A tryptophan sits on a beta strand of this target, offering a broad aromatic face to anything that docks there. The target is a single-stranded DNA-binding protein from Flavobacteriia, and the binder is a 90-residue helical miniprotein. All structures and binding effects described here come from computation, and none has been measured.

Target sequence: MNHVNLIGKVSSAPTFTQLNDGRKIAKFSMSTKEIYLDAEGKTKTRNNWHLLTAWGRWIKVLEELGQVGSEMAIEGKLVSRFYNSNGQKKYVSEVEVNDIILM

Starting binder sequence: DEVLEEMFRLLDEDNEAANFGVMILMSMVDDGMSPEDALEIAMQYIDSMERQADDEEQRESFRELRSYFSELRKDDELLDRFVRRLRSSQ

That tryptophan is W49. The binder starts with helices 2 and 3 lying across the target's strands, while helices 1 and 5 meet the stretch from Y83 to K90. Each round mutates the working design, the best so far, and is compared with it.

## Round 1: I24->L and L86->K

Combining I24->L in helix 2 with L86->K in helix 5 is predicted to be strongly deleterious. Binder I24 normally rests on target L51, and binder L86 on target Y83. The variant cannot be placed reliably, so its contacts are unknown. A charge may suit the Y83 ring poorly, though the reshaped side chain at 24 could also matter.

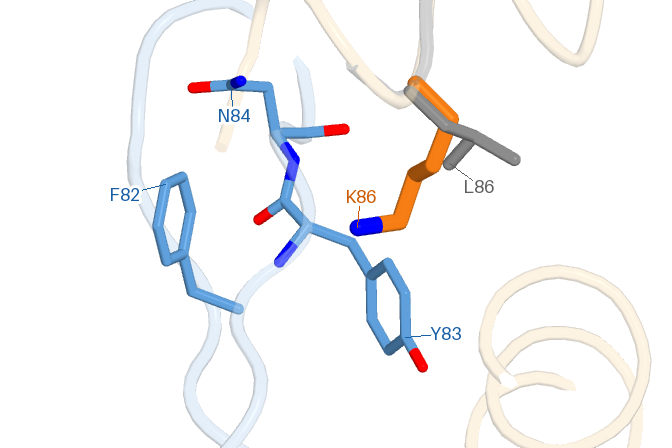
L86->K near target F82, Y83 and N84, laid onto the earlier design's pose, with the old side chain gray, the new one orange and target residues blue. Each close-up shows one of several predicted models, with close polar atoms joined by dashes; the description keeps to bonds found in a majority of the models.

## Round 2: D31->S and I41->Y

With D31->S in helix 2 and I41->Y in helix 3, the design ranks worse, and its docking is uncertain. Binder D31 forms salt bridges with target K27 and R81, which neutral serine cannot do. Tyrosine also adds bulk where binder I41 meets target T15. Either could be responsible.

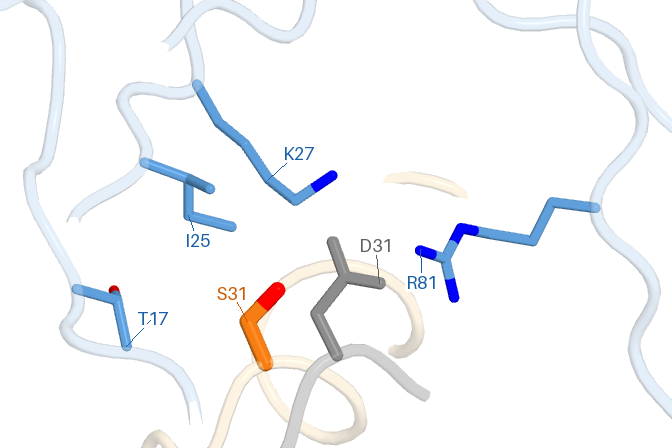
D31->S with target T17, I25, K27 and R81.

## Round 3: M26->I and S27->Q

The helix 2 pair M26->I and S27->Q gives a much poorer predicted binder, with no dependable placement. Binder M26 has no stable contact, but binder S27 hydrogen-bonds to target K27 and E94 and sits against R81. Glutamine can hydrogen-bond too, yet it may be too long for this spot.

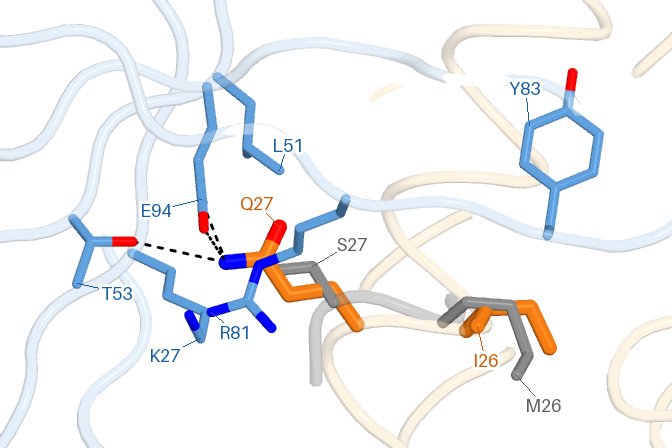
S27->Q and M26->I with target K27, R81, Y83 and E94.

## Round 4: V22->A, S27->M and Y45->F

Together, V22->A and S27->M in helix 2 and Y45->F in helix 3 are expected to hurt. Binder V22 only grazes target Y83. Methionine gives up the hydroxyl of binder S27, and phenylalanine gives up that of binder Y45, which bonds to the target backbone at K27 and F28. The complex is too uncertain to show which loss matters.

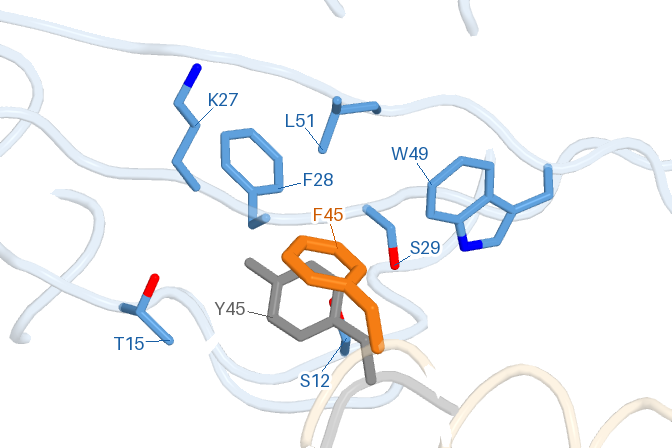
Y45->F with target S12, K27, F28 and S29.

## Round 5: I24->K, I41->Y and D54->S

I24->K in helix 2, I41->Y in helix 3 and D54->S in the following loop rank far worse as a set, leaving no trustworthy docking. Lysine brings charge to a hydrophobic contact with target L51, tyrosine may crowd target T15, and serine may lose binder D54's hydrogen bond to target N47. Their effects cannot be separated.

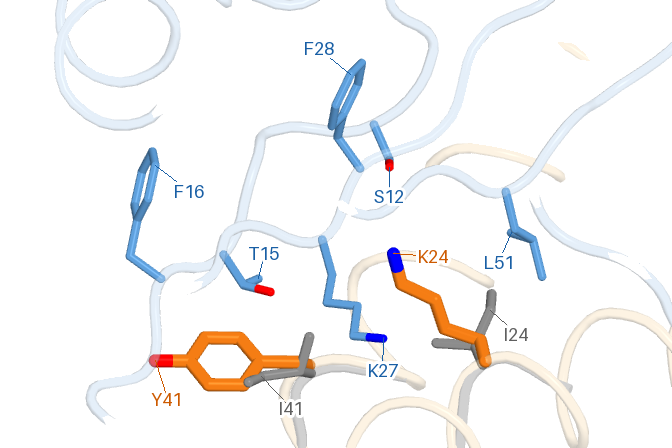
I41->Y and I24->K with target T15, K27, F28 and L51.

## Round 6: D31->Y

On its own, D31->Y in helix 2 is expected to reduce affinity. The binding mode is unresolved, but tyrosine cannot replace the aspartate's salt bridges to target K27 and R81. Both a small and a large neutral residue have now appeared here in poorer variants, suggesting that the negative charge matters. The starting sequence remains the working design.

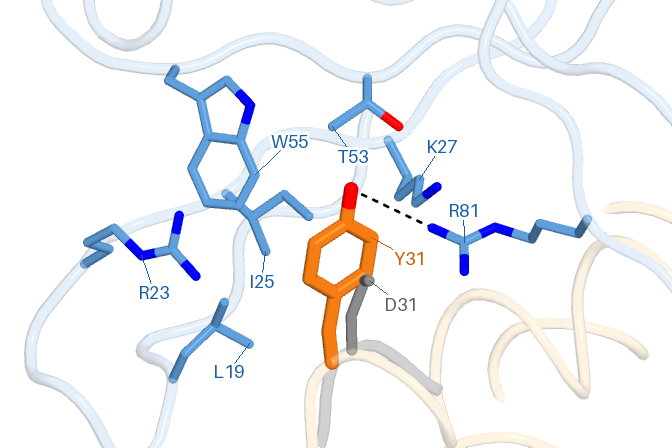
D31->Y with target L19, I25, K27 and R81.

## Round 7: M23->N and E64->R

M23->N in helix 2 with E64->R in helix 4 is predicted to be beneficial, and both are carried forward. Binder M23 lay against target L51 and V92. Asparagine keeps V92 and adds a hydrogen bond to the backbone of target S93, although binder N19 loses its bond to target K90.

An amide suits exposed strand backbone, which may explain the gain. Position 64 has no lasting contact either way, but an indirect contribution is possible.

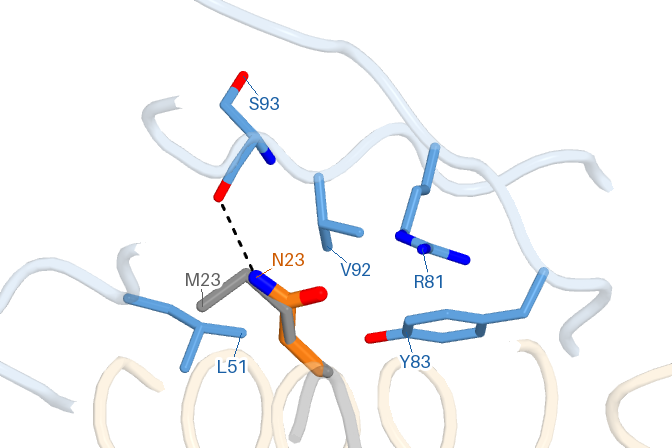
M23->N with target L51, V92 and S93.

## Round 8: D54->E and Q58->Y

The variant carrying D54->E in the loop and Q58->Y in helix 4 ranks much worse and has no reliable bound arrangement. In the working design, binder D54 pairs with target K33, while binder Q58 bonds to the backbone of target N47 and leans on W49. Both replacements are larger and may upset this polar geometry.

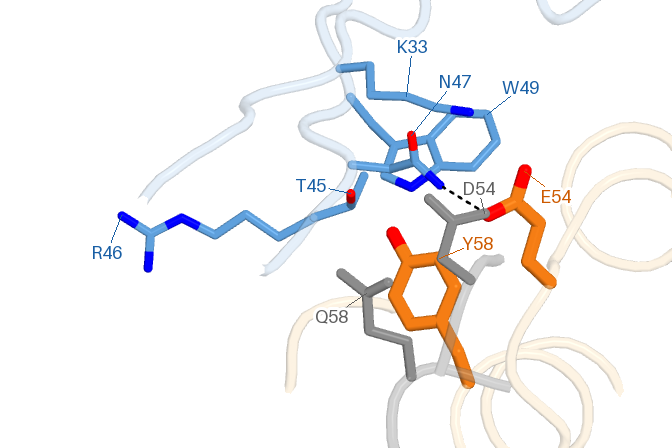
Q58->Y and D54->E with target K33, N47 and W49.

## Round 9: L86->R

L86->R, alone in helix 5, is expected to hurt badly. Binder L86 lies on target Y83 and pairs its backbone with N84. The arginine variant's contacts cannot be trusted, but the result echoes the lysine of round 1. This position appears to prefer a compact hydrophobic group to a long, charged one.

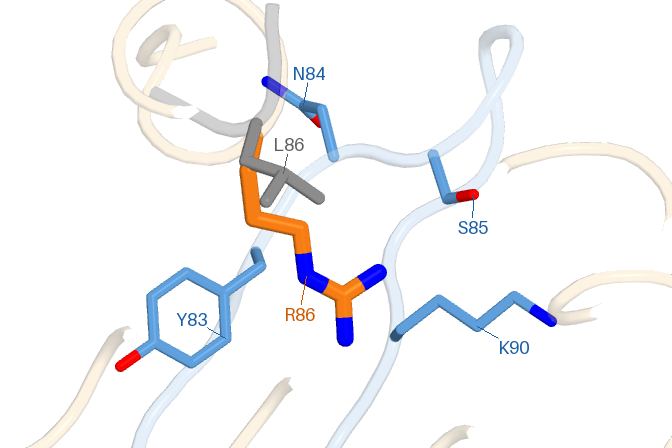
L86->R with target Y83, N84, S85 and K90.

## Round 10: D12->N, N23->F and S27->H

D12->N in helix 1, joined by N23->F and S27->H in helix 2, makes a far poorer predicted binder whose position is unresolved. Binder D12 hydrogen-bonds to target S85 and N86, which asparagine might still manage. Phenylalanine, however, cannot make the side-chain bond to target S93, and histidine may crowd the serine's place by target K27 and E94. No single cause is established.

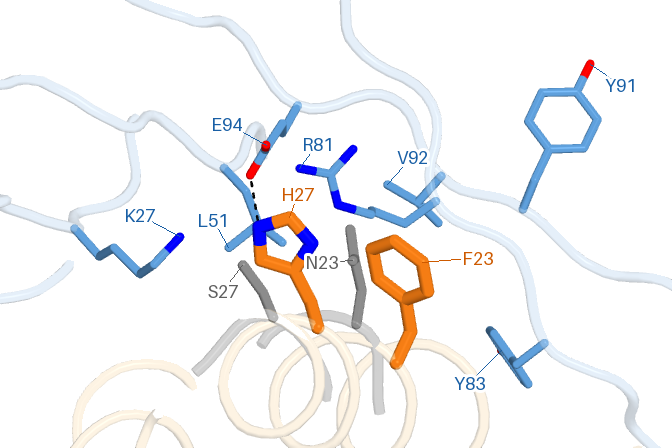
S27->H and N23->F with target K27, R81, V92 and E94.

## Round 11: L11->M and D30->N

Pairing L11->M in helix 1 with D30->N in helix 2 is predicted to be highly deleterious. Binder L11 nestles against target Y83 and K90, and binder D30 forms a salt bridge with target R81. Losing that charge or the leucine's branched shape could explain the drop, but no credible complex emerges to settle it.

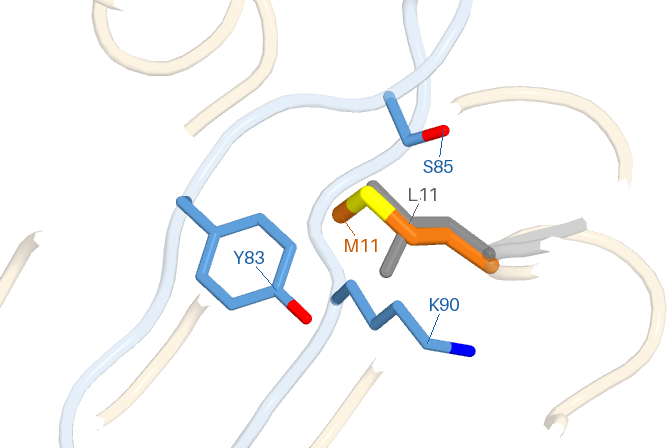
L11->M, laid onto the earlier design's pose, with target Y83, S85 and K90.

## Round 12: M28->F

M28->F in helix 2 is expected to enhance affinity and joins the working design. Methionine touched target K27, whereas phenylalanine covers both K27 and T15. A flat ring plausibly suits the lysine's hydrocarbon stem and the threonine's methyl group. Nearby bonds shift too: binder N23 trades target S93 for R81, and binder Y45 lets go of the target's F28 backbone.

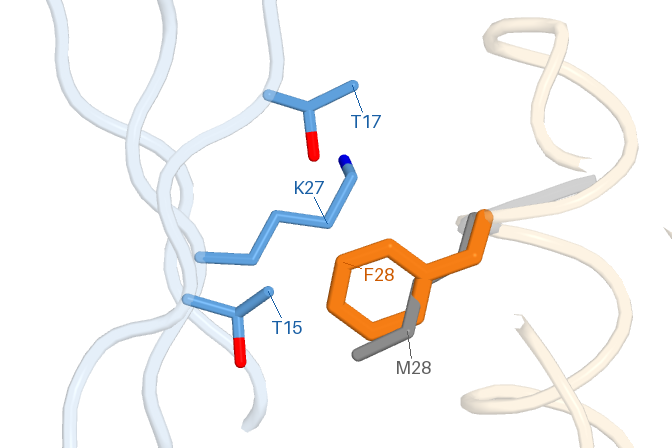
M28->F with target T15, T17 and K27.

## Round 13: F8->N, D55->E and L86->M

With F8->N in helix 1, D55->E in the loop and L86->M in helix 5, the design ranks worse. Binder F8 covered target S85, which asparagine merely brushes. Glutamate at 55 exchanges a salt bridge with target R46 for packing there and a hydrogen bond to Y36. Methionine keeps target Y83 but has less backbone bonding to N84. Any of these losses could contribute.

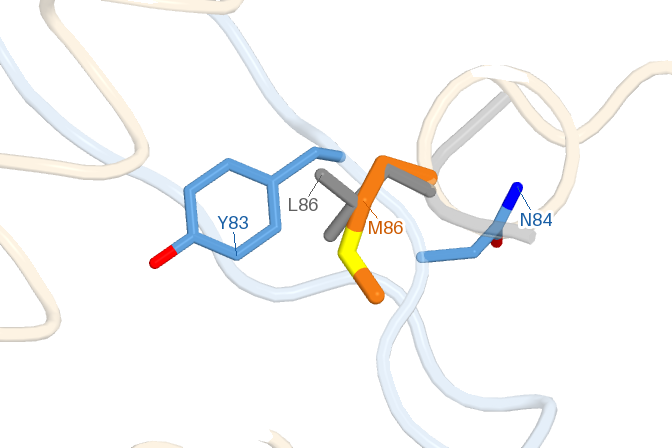
L86->M with target Y83 and N84.

## Round 14: Q52->M

Q52->M in helix 3 yields a better predicted binder and is kept. Glutamine touched target S11 and hydrogen-bonded to its backbone. Methionine drops the bond but reaches both S11 and W49, suggesting that nonpolar cover for the tryptophan is worth more. Elsewhere, binder F20 gains contact with target S29, and binder Y45 bonds to target T15.

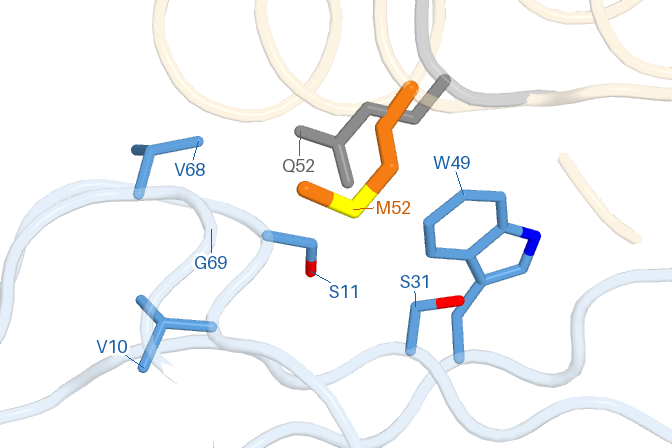
Q52->M with target S11, W49 and V68.

## Round 15: N19->Q, M26->L and S88->A

N19->Q and M26->L in helix 2, plus S88->A in the tail, are expected to help, and all three are adopted. Binder N19 hardly reached target Y83, but the longer glutamine hydrogen-bonds to it. Leucine at 26 settles against target R81, which methionine only skimmed, and binder N23 regains target S93. These gains may outweigh the loss of position 88's backbone bond to target N84 and of binder I24's contact with target L51, though no mutation can take sole credit.

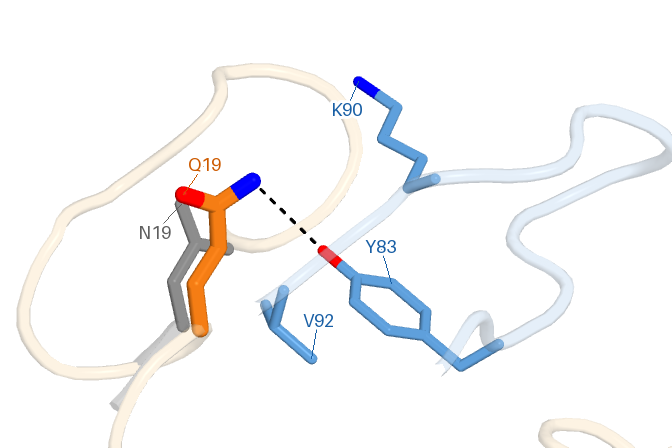
N19->Q with target Y83, K90 and V92.

## Round 16: M49->F

M49->F in helix 3 is predicted to be deleterious. Methionine rests on target W49, and phenylalanine keeps that contact while adding S11 and S29. However, binder F20 loses target S29, and binder Y45 loses its bond to target T15. The rigid ring may be displacing its neighbours, so the methionine stays.

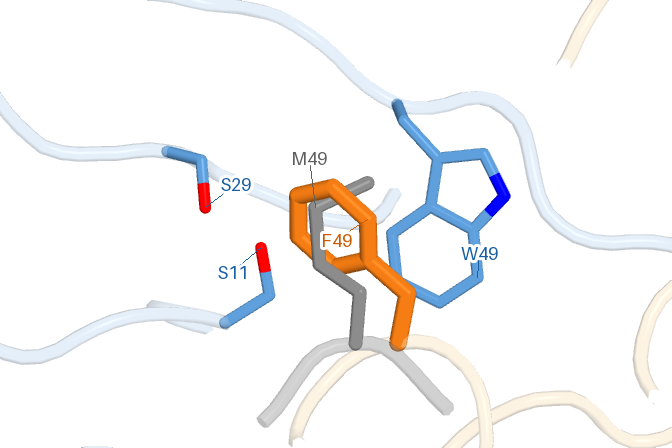
M49->F with target S11, S29 and W49.

## Round 17: M43->I and Y45->M

The helix 3 mutations M43->I and Y45->M rank better and enter the working design. Position 43 stays off the interface. Methionine at 45 keeps the tyrosine's packing on target S12 and F28 but forfeits its hydrogen bonds to T15 and the K27 backbone, while binder N23 picks up target L51.

The contacts do not clearly explain the gain. They do suggest that the hydroxyl is dispensable here, so its removal need not have caused the round 4 result.

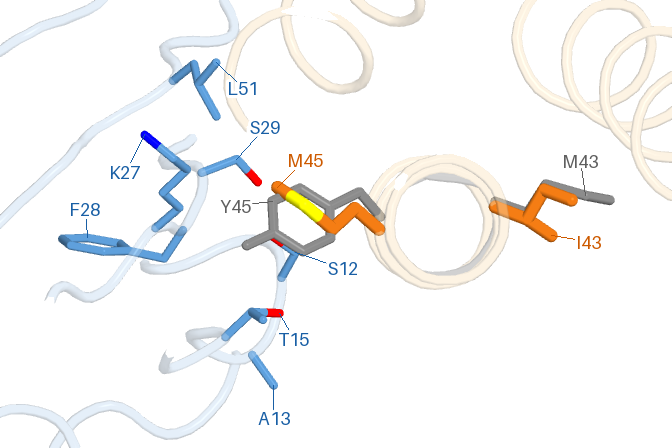
Y45->M and M43->I with target S12, T15, K27 and F28.

## Round 18: F8->L and A53->F

F8->L in helix 1 and A53->F in the loop after helix 3 are together expected to reduce affinity, and neither is kept. Leucine loses the phenylalanine's hold on target S85, and binder D12's bond to S85 goes too. The new ring at 53 touches target W49, as alanine already did, while binder D54 loses its backbone bond to target N47. Binder I24 and M49 gain contacts, apparently too little to compensate.

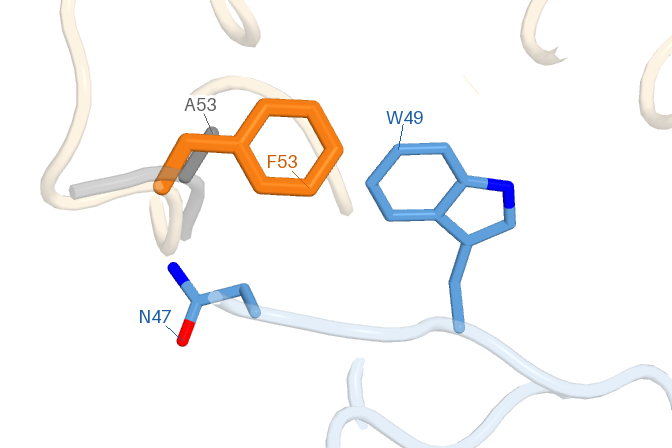
A53->F with target N47 and W49.

## What this target wants

The best design is the one from round 17. It ranks far better than the start, and its interface is predicted with confidence.

Final binder sequence: DEVLEEMFRLLDEDNEAAQFGVNILLSFVDDGMSPEDALEIAIQMIDSMERMADDEEQRESFRRLRSYFSELRKDDELLDRFVRRLRASQ

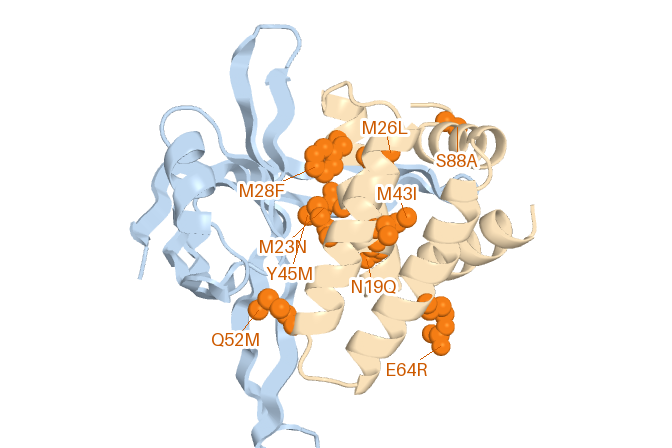
The final complex, with the target pale blue, the binder pale orange and side chains that differ from the start as orange spheres.

The predictions favor nonpolar cover around target W49, supplied by binder F20, M49, M52, A53 and F62. Flexible methionine does well at 49 and 52, whereas variants adding a ring at 49, 53 or 58 fare worse. A ring is favored at binder position 28, against target T15 and K27, and methionine serves at 45, against target S12 and F28.

Around target K27, R81 and E94, the preference is polar: acidic binder D30 and D31 for the positive charges, a small serine at 27, and asparagine at 23 to reach R81 and the S93 backbone. Every variant that enlarges position 27 or neutralizes either acid ranks lower, although only D31 was changed alone.

Near target Y83 to K90, the predictions favor keeping binder F8, L11 and L86 for packing, with D12 and Q19 for hydrogen bonds and D14 for a salt bridge. The clearest things to avoid are a positive charge at binder position 86, a neutral replacement for D31 and an aromatic ring at 49.